# Side-chain swaps in a nanobody against a CENP-V/GFA domain protein

The target was a CENP-V/GFA domain-containing protein, modelled with this sequence: MESLPEAHPQEDIYEGGCACGALRFRAQGVPKRVGLCHCMTCRRIHGSAFGSYAIYEHDDVEWSGATQAWLSSELGRRHFCPVCGSVAYMEYGDRSEIDMPLGAFDQTGIFEPTYELYCCRKEPWLPRGVRTEFDMDRD

The binder was a nanobody that began as: QVQLVESGGGLVQAEGSLRLSCLVSGDTSGYRSIGWYRQAPGKQREFVARINNEGTINYADSVRGRFTISKDNSKKTLYLQMGSLQPEDTAVYYCRLSKSSRYWGQGTQVTVSS

The two are predicted to dock like this:
Amino acid sequence: MESLPEAHPQEDIYEGGCACGALRFRAQGVPKRVGLCHCMTCRRIHGSAFGSYAIYEHDDVEWSGATQAWLSSELGRRHFCPVCGSVAYMEYGDRSEIDMPLGAFDQTGIFEPTYELYCCRKEPWLPRGVRTEFDMDRD
Amino acid sequence: QVQLVESGGGLVQAEGSLRLSCLVSGDTSGYRSIGWYRQAPGKQREFVARINNEGTINYADSVRGRFTISKDNSKKTLYLQMGSLQPEDTAVYYCRLSKSSRYWGQGTQVTVSS
């Protein structure tokens, strides 16, 4: 019998939720990647110049509380708190990944974006050349 | 403590089939899901297929219609039936169980030749 890999040790747990506390989450470990998105949908749903996201394996995040969902595209569903309106997460139809807004995490300063999407819509007062910039989606 | 042991990998020609097995041992009480991931050289590990504790099955878009995940609780074994294999499916395939922690198997190599 081949030796089995060691059981994965206890990893950091990152917690967060919506503004009113009706939705909470636990995210296990560090995200696969952290990025910004300047597309019009992200601007509008966050009421902001851009969205910021920590991308996790869907199975690494556990949410509690009931969300309201909006099927925003063939690519995915966006979830909101029905009580306070906070953006909770986006998931893809195959549930491979889950996009976690950075603003939903209780801790600040723990994740740094390394790329930006839809920079064709990026506001001109935001700095350029700081991160990898994609004109549209990632390649 | 949970242990996962994959088997069934190998070399297969394009359009061929393979069935992977994952033998599960240890305390699985309270698990949330069990599934398959894969990692090709130079790429990040990616989701393939999953069964949650309520029986809901999800597939990555890249494998839907070609792969079938199933489990046999009496044998404590998770399966991945892979059909219509293409060179892009070449990867190390890992079994994973999620509960309070994440548990991974050692992986089994699948190589699809043209």
């Amino acid at each position: 019998m081949e030796s089995l890999p060691e059981a994965h040790p206890q990893e950091d747990i990152y917690e967060g939720g919506c503004a009113c506390g009706a939705l909470r989450f636990r995210a296990q470990g560090v995200p696969k990647r952290v990025g910004l998105c300047h597309c019009m949908t992200c601007r509008r749903i966050h009421g902001s110049a851009f969205g910021s996201y920590a991308i996790y394996e869907h199975d690494d995040v556990e949410w509690s509380g009931a969300t309201q969902a909006w099927l925003s595209s063939e690519l995915g569903r966006r979830h909101f708190c029905p009580v306070c309106g906070s953006v909770a997460y986006m998931e893809y139809g195959d549930r491979s990944e889950i996009d976690m807004p950075l603003g939903a995490f209780d801790q600040t300063g723990i994740f740094e974006p390394t790329y930006e999407l839809y920079c064709c819509r990026k506001e001109p007062w935001l700095p350029r050349g700081v991160r990898t910039e994609f004109d549209m989606d990632r390649d | 403590q949970v242990q996962l042991v994959e088997s069934g990998g190998g070399l297969v020609q394009a359009e061929g089939s393979l069935r992977l097995s994952c033998l599960v041992s240890g305390d699985t009480s309270g698990y949330r899901s069990i599934g398959w991931y894969r990692q090709a050289p130079g790429k990040q590990r990616e989701f393939v297929a999953r069964i949650n504790n309520e029986g809901t099955i999800n597939y990555a878009d890249s494998v839907r219609g070609r792969f079938t995940i199933s489990k046999d609780n009496s044998k404590k074994t998770l399966y991945l039936q892979m059909g219509s294999l293409q060179p892009e499916d070449t990867a190390v395939y890992y079994c994973r169980l999620s509960k309070s922690s994440r548990y991974w198997g050692q992986g089994t190599q699948v190589t699809v030749s043209s």

With each chain numbered sequentially, the target site comprised helical H58, D59 and D60, strand residues Q28, K32, E57, V61 and E62, and loop residues A7, E11, D94, R95 and S96. All structures were computed, so every effect on binding is a prediction rather than a measurement. Each trial modified the best design so far, called the parent.

## Trial 1: R96Y

In CDR3, binder R96 formed a salt bridge with target D60 and hydrogen-bonded to the target D59 backbone. Compared with the parent, R96Y produced far looser predicted binding. No reliable pose emerged, plausibly because tyrosine cannot offset the acidic helix's charge.

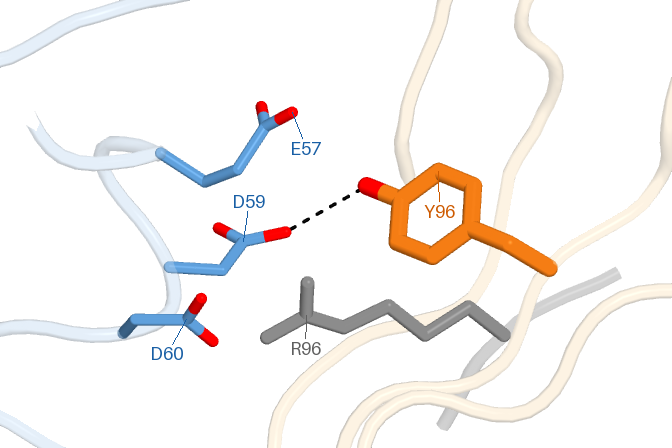
R96Y near target E57, D59 and D60, with the old side chain gray, the new orange and target residues blue. Each close-up shows one of several predicted models, with close polar atoms joined by dashes; a bond that most other predictions lack is treated as absent in the text.

## Trial 2: S100N+R102S

The backbone of binder S100 hydrogen-bonded to target Q28, while its CDR3 neighbour R102 paired with target E11 and D60. Predicted binding after S100N+R102S was weaker. The pose was uncertain; lost salt bridges were a likely cause, though neither swap was isolated.

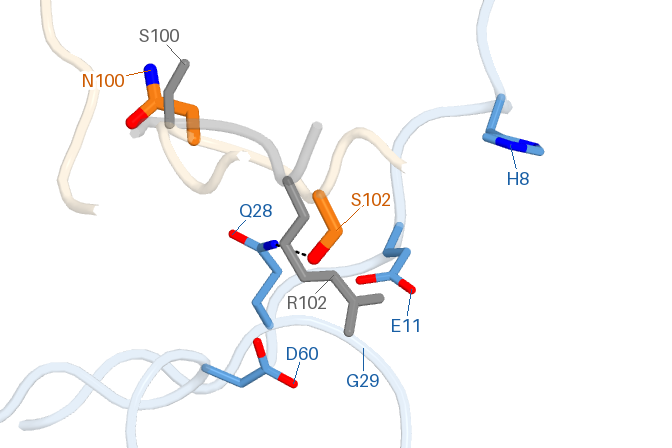
S100N+R102S near target E11, Q28 and D60.

## Trial 3: R50Y

In CDR2, binder R50 formed a salt bridge with target D59 and hydrogen-bonded to the target R95 backbone. In the R50Y variant, the binder's modelled hold was far weaker. It could not be placed confidently, suggesting that a neutral ring could not replace arginine beside the aspartate.

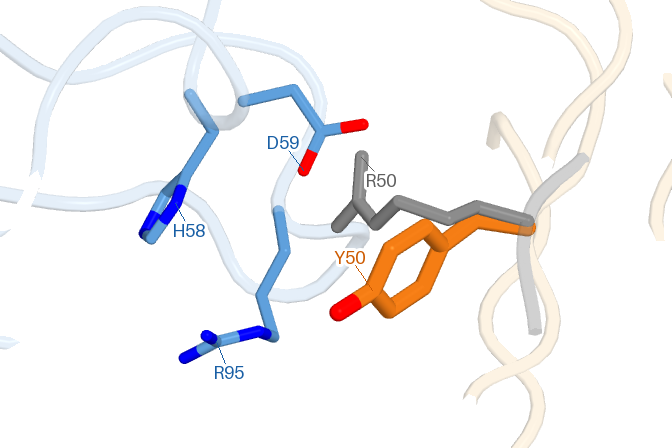
R50Y laid onto the parent's pose, near target H58, D59 and R95.

## Trial 4: S98T

Binder S98, in CDR3, hydrogen-bonded to target D59. In the S98T variant, the predicted interaction was strengthened, and this became the parent. Threonine kept the bond and also packed against D59, probably through its extra methyl group, while binder R32 gained contact with target E62.

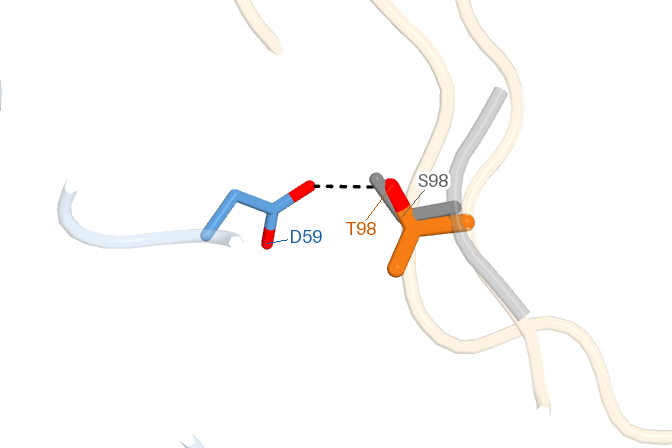
S98T beside target D59.

## Trial 5: S33Y+N58Q

Binder S33, in CDR1, hydrogen-bonded to target D59, and N58, in CDR2, now only grazed target D94 and R95. The S33Y+N58Q variant was predicted to bind far less strongly. No dependable pose was found. Tyrosine may have crowded the aspartate, though glutamine could also have contributed.

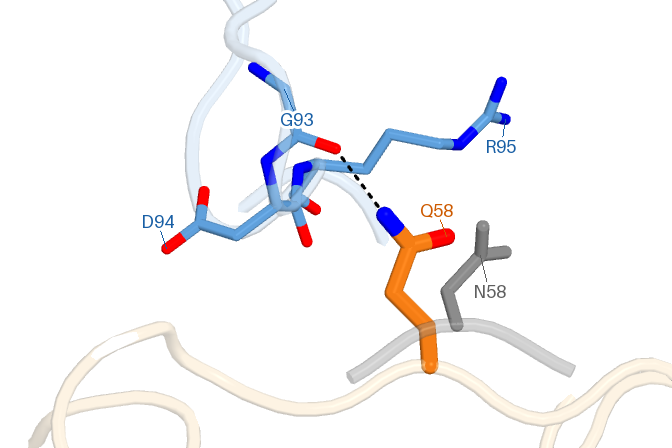
N58Q near target G93, D94 and R95.

## Trial 6: N58F+R102K

Binder N58 lightly touched target D94 and R95, while binder R102 paired with target E11 and D60. N58F+R102K produced tighter predicted binding than the parent and was carried forward.

Phenylalanine packed against target R95, a suitable partner for an aromatic ring. Lysine kept both salt bridges and contacted target Q28. Elsewhere, binder R32 gained a hydrogen bond to Q28, binder Y37 left target E57, and binder R50 no longer lay near the like charge of R95. Better packing and less repulsion may both have helped, but neither swap could be credited alone.

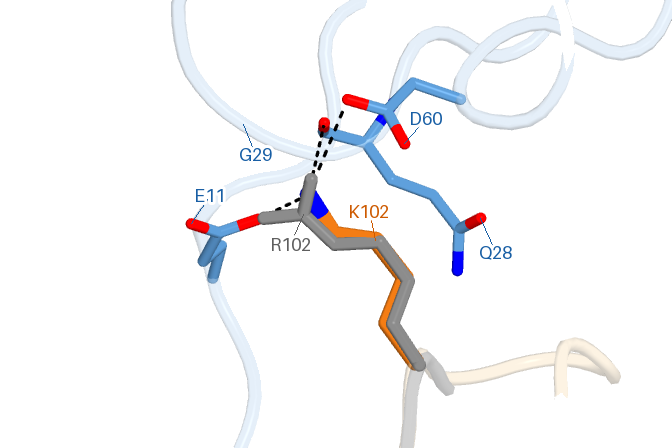
R102K near target E11, Q28 and D60.

## Trial 7: S33G+R96K+S100G

Binder S33 hydrogen-bonded to target D59, binder R96 paired with target D59 and D60, and the binder S100 backbone bonded to target Q28. Computed binding after S33G+R96K+S100G was far weaker, with no trustworthy pose. Conserving charge was insufficient here: lysine may have lacked arginine's bonding geometry, or the glycines may have loosened the loops.

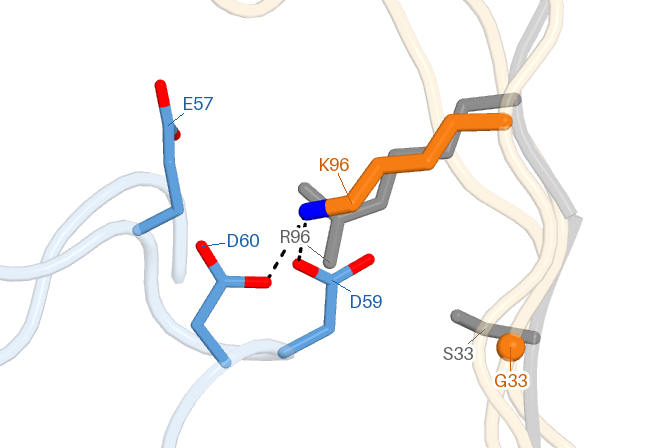
S33G+R96K near target E57, D59 and D60.

## Trial 8: Y59V+S100N+S101G

Binder Y59, in CDR2, grazed target D94. In CDR3, the S100 backbone bonded to target Q28, and S101 brushed target Q10 and Q28. In the Y59V+S100N+S101G variant, the predicted hold was stronger, making it the parent.

The new residues made only marginal contact. Target Q28 lost its hydrogen bonds to binder positions 32 and 100, while binder Y37 regained packing against target E57. These contacts did not clearly explain the gain.

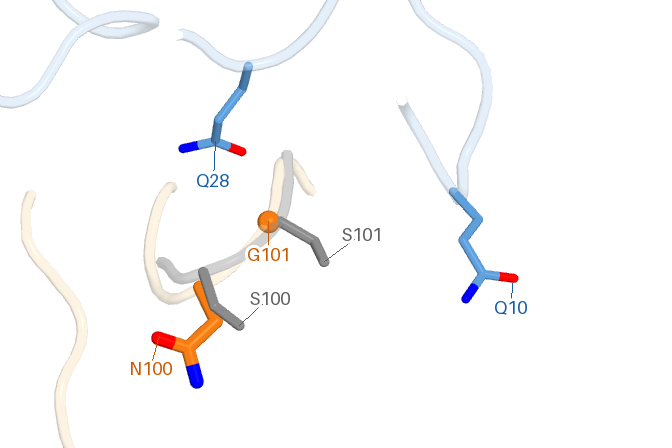
S100N+S101G near target Q10 and Q28.

## Trial 9: R32N+F58D+R96H

Binder R32, in CDR1, engaged target E62 and the D59 backbone; binder F58 rested against target R95; and binder R96 paired with target D59 and D60. With R32N+F58D+R96H, the modelled interaction was greatly weakened and the pose unresolved. Removing two arginines and adding an acid probably suited this acidic surface poorly.

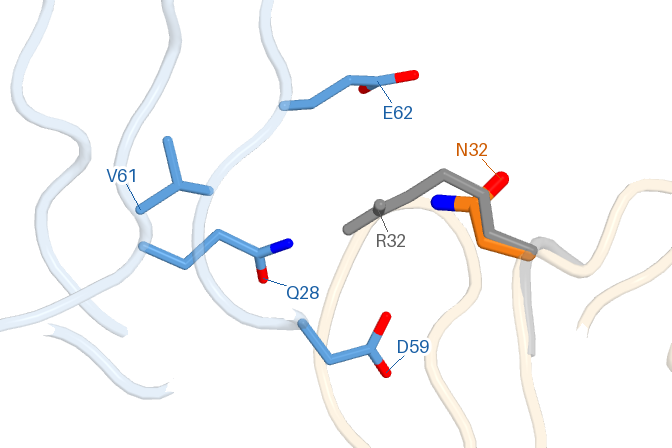
R32N laid onto the parent's pose, near target Q28, D59, V61 and E62.

## Trial 10: V59I+R96G+T98V

Binder V59 skimmed target D94, while binder R96 and T98 both bonded to target D59, with R96 also reaching target D60. The V59I+R96G+T98V variant was expected to bind far less strongly. No convincing pose formed, plausibly because the helix lost both a charged partner and a hydroxyl.

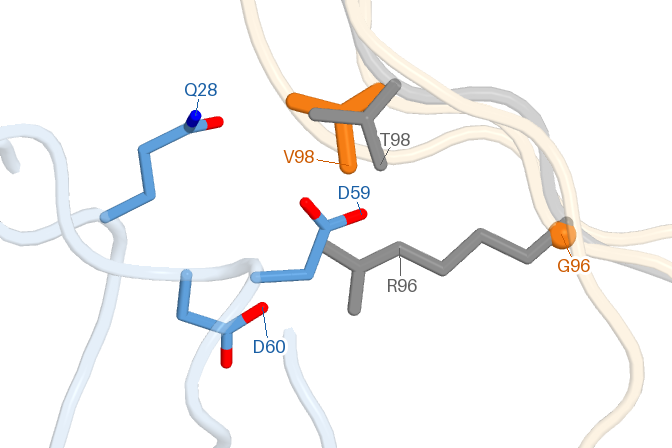
R96G+T98V laid onto the parent's pose, near target Q28, D59 and D60.

## Trial 11: F58L+N100G

Binder F58 lay against target R95, and binder N100 scarcely reached target Q28. Relative to the parent, F58L+N100G produced far looser predicted binding. With the placement uncertain, contacts offered no explanation, though loss of the ring or a more flexible CDR3 may have contributed.

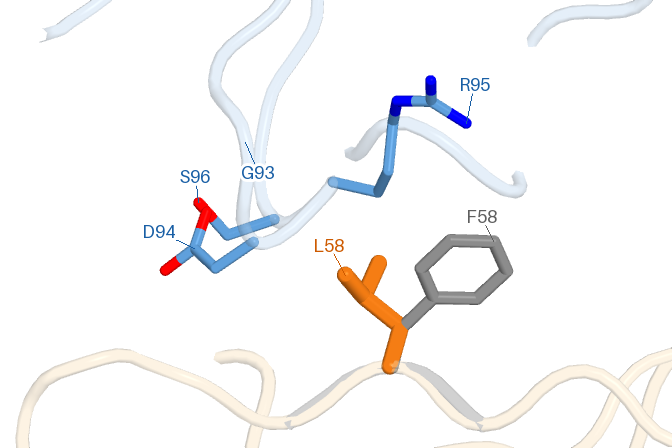
F58L laid onto the parent's pose, near target D94, R95 and S96.

## Trial 12: F58W+K102S

Binder F58 contacted target R95, and binder K102 bridged target E11 and D60. Predicted binding after F58W+K102S was far weaker. Tryptophan packed against target D94 and R95, but serine made neither salt bridge, and binder R96 lost its bonds to target D59. The polar losses probably outweighed the added packing.

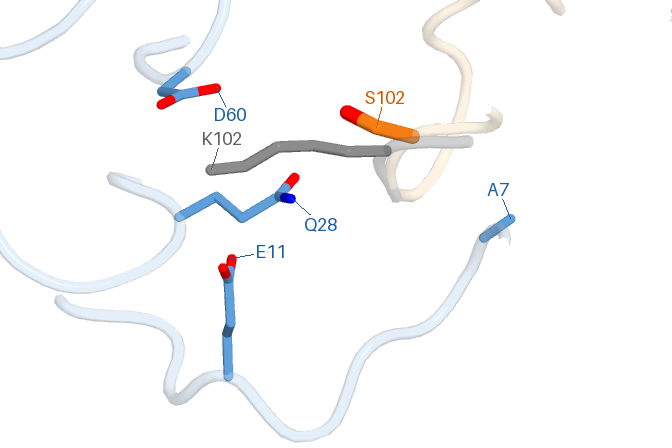
K102S near target A7, E11, Q28 and D60.

## Trial 13: F58N+V59Y+T98S

These swaps restored starting residues where binder F58 met target R95, binder V59 grazed target D94, and binder T98 held target D59. In the F58N+V59Y+T98S variant, the computed hold was far weaker. Asparagine and tyrosine retained similar contacts, and serine kept the hydrogen bond without the packing. Binder R50 lost its salt bridge and approached the positive target R95, which probably added to the cost.

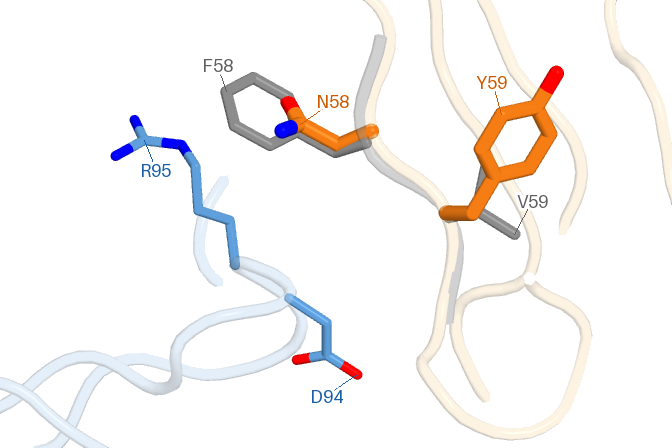
F58N+V59Y near target D94 and R95.

## Trial 14: F58N+T98A

Binder F58 leaned on target R95, while binder T98 packed against and hydrogen-bonded to target D59. In the F58N+T98A variant, the predicted interaction was weakened. Asparagine still met R95, but alanine hardly reached D59, whose backbone also lost its bond to binder R96. Binder R32 shifted from target E62 to Q28 and D60, perhaps compensating in part.

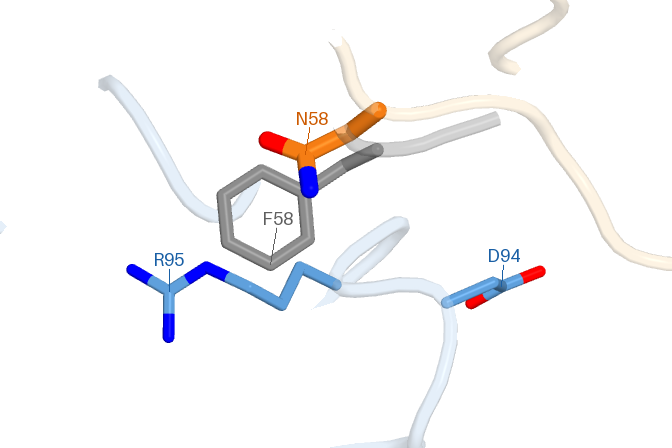
F58N near target D94 and R95.

## Trial 15: N100M+K102R

Binder N100 brushed target Q28, and binder K102 paired with target E11 and D60. The N100M+K102R variant was predicted to bind less strongly. Methionine only skimmed target R26 and Q28, while arginine kept the D60 bridge but missed E11. Arginine had reached both acids in earlier designs, so this loss probably depended on the surrounding loop.

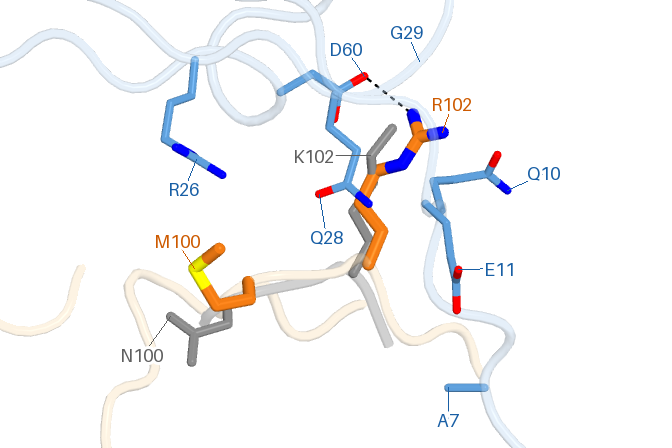
N100M+K102R near target E11, R26, Q28 and D60.

## Trial 16: R50N+R96G

Binder R50 and R96 both formed salt bridges with target D59, and R96 also with target D60. R50N+R96G produced far looser modelled binding than the parent. No credible pose remained, probably because D59 lost both salt-bridge partners.

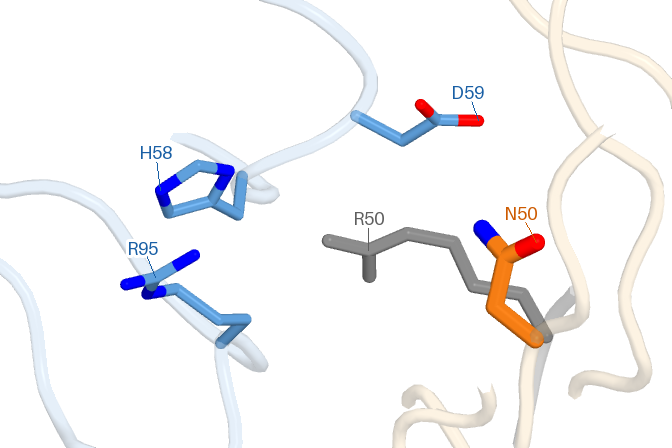
R50N laid onto the parent's pose, near target H58, D59 and R95.

## Trial 17: R50G

Binder R50 linked target D59 to the target R95 backbone. Predicted binding after R50G was far weaker, and the pose was indeterminate. Since tiny glycine and bulky tyrosine fared alike, arginine's charge and hydrogen bonding probably mattered more than size.

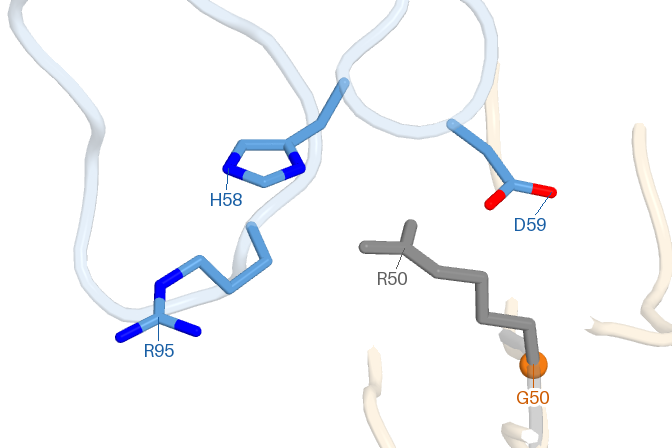
R50G laid onto the parent's pose, near target H58, D59 and R95.

## The design carrying N58F+Y59V+S98T+S100N+S101G+R102K

The best design came from trial 8 and was predicted to bind far better than the start, with a confidently modelled interface. Its sequence was: QVQLVESGGGLVQAEGSLRLSCLVSGDTSGYRSIGWYRQAPGKQREFVARINNEGTIFVADSVRGRFTISKDNSKKTLYLQMGSLQPEDTAVYYCRLTKNGKYWGQGTQVTVSS

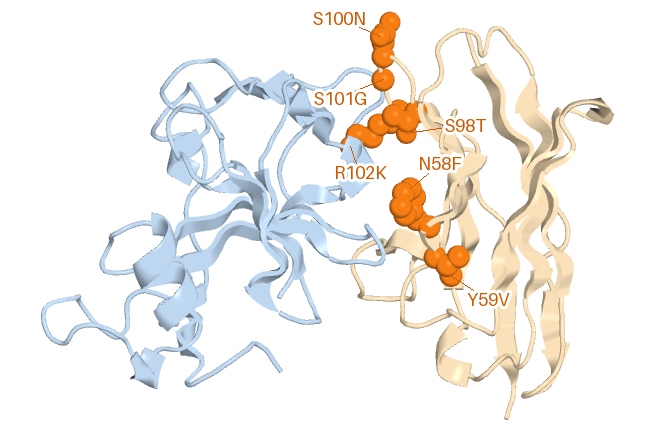
The final complex, with the target pale blue, the binder pale orange and side chains differing from the start as orange spheres.

The predictions favored a binder that surrounded target D59 and D60 with positive charge and hydrogen-bond donors. Arginines at binder positions 50 and 96 had the clearest support, since every variant replacing either fared far worse. Threonine at binder 98, combining a hydroxyl with packing, was the only gain isolated as a single swap. Binder R32 and S33 completed this cluster, though neither was tested alone.

Around that core, the predictions favored a cation at binder 102 reaching both target E11 and D60, and phenylalanine at binder 58 against target R95, both inferred from combined swaps. Framework residues Y37, Q44, F47 and D61 added contacts with target E57, K32, S96 and D94, respectively, while binder positions 59, 100 and 101 were peripheral. The changes to avoid were those that stripped positive charge from the interface or hydrogen bonds from target D59. Every variant with glycine at binder 33, 50, 96 or 100 also fared far worse, although glycine was accommodated at 101.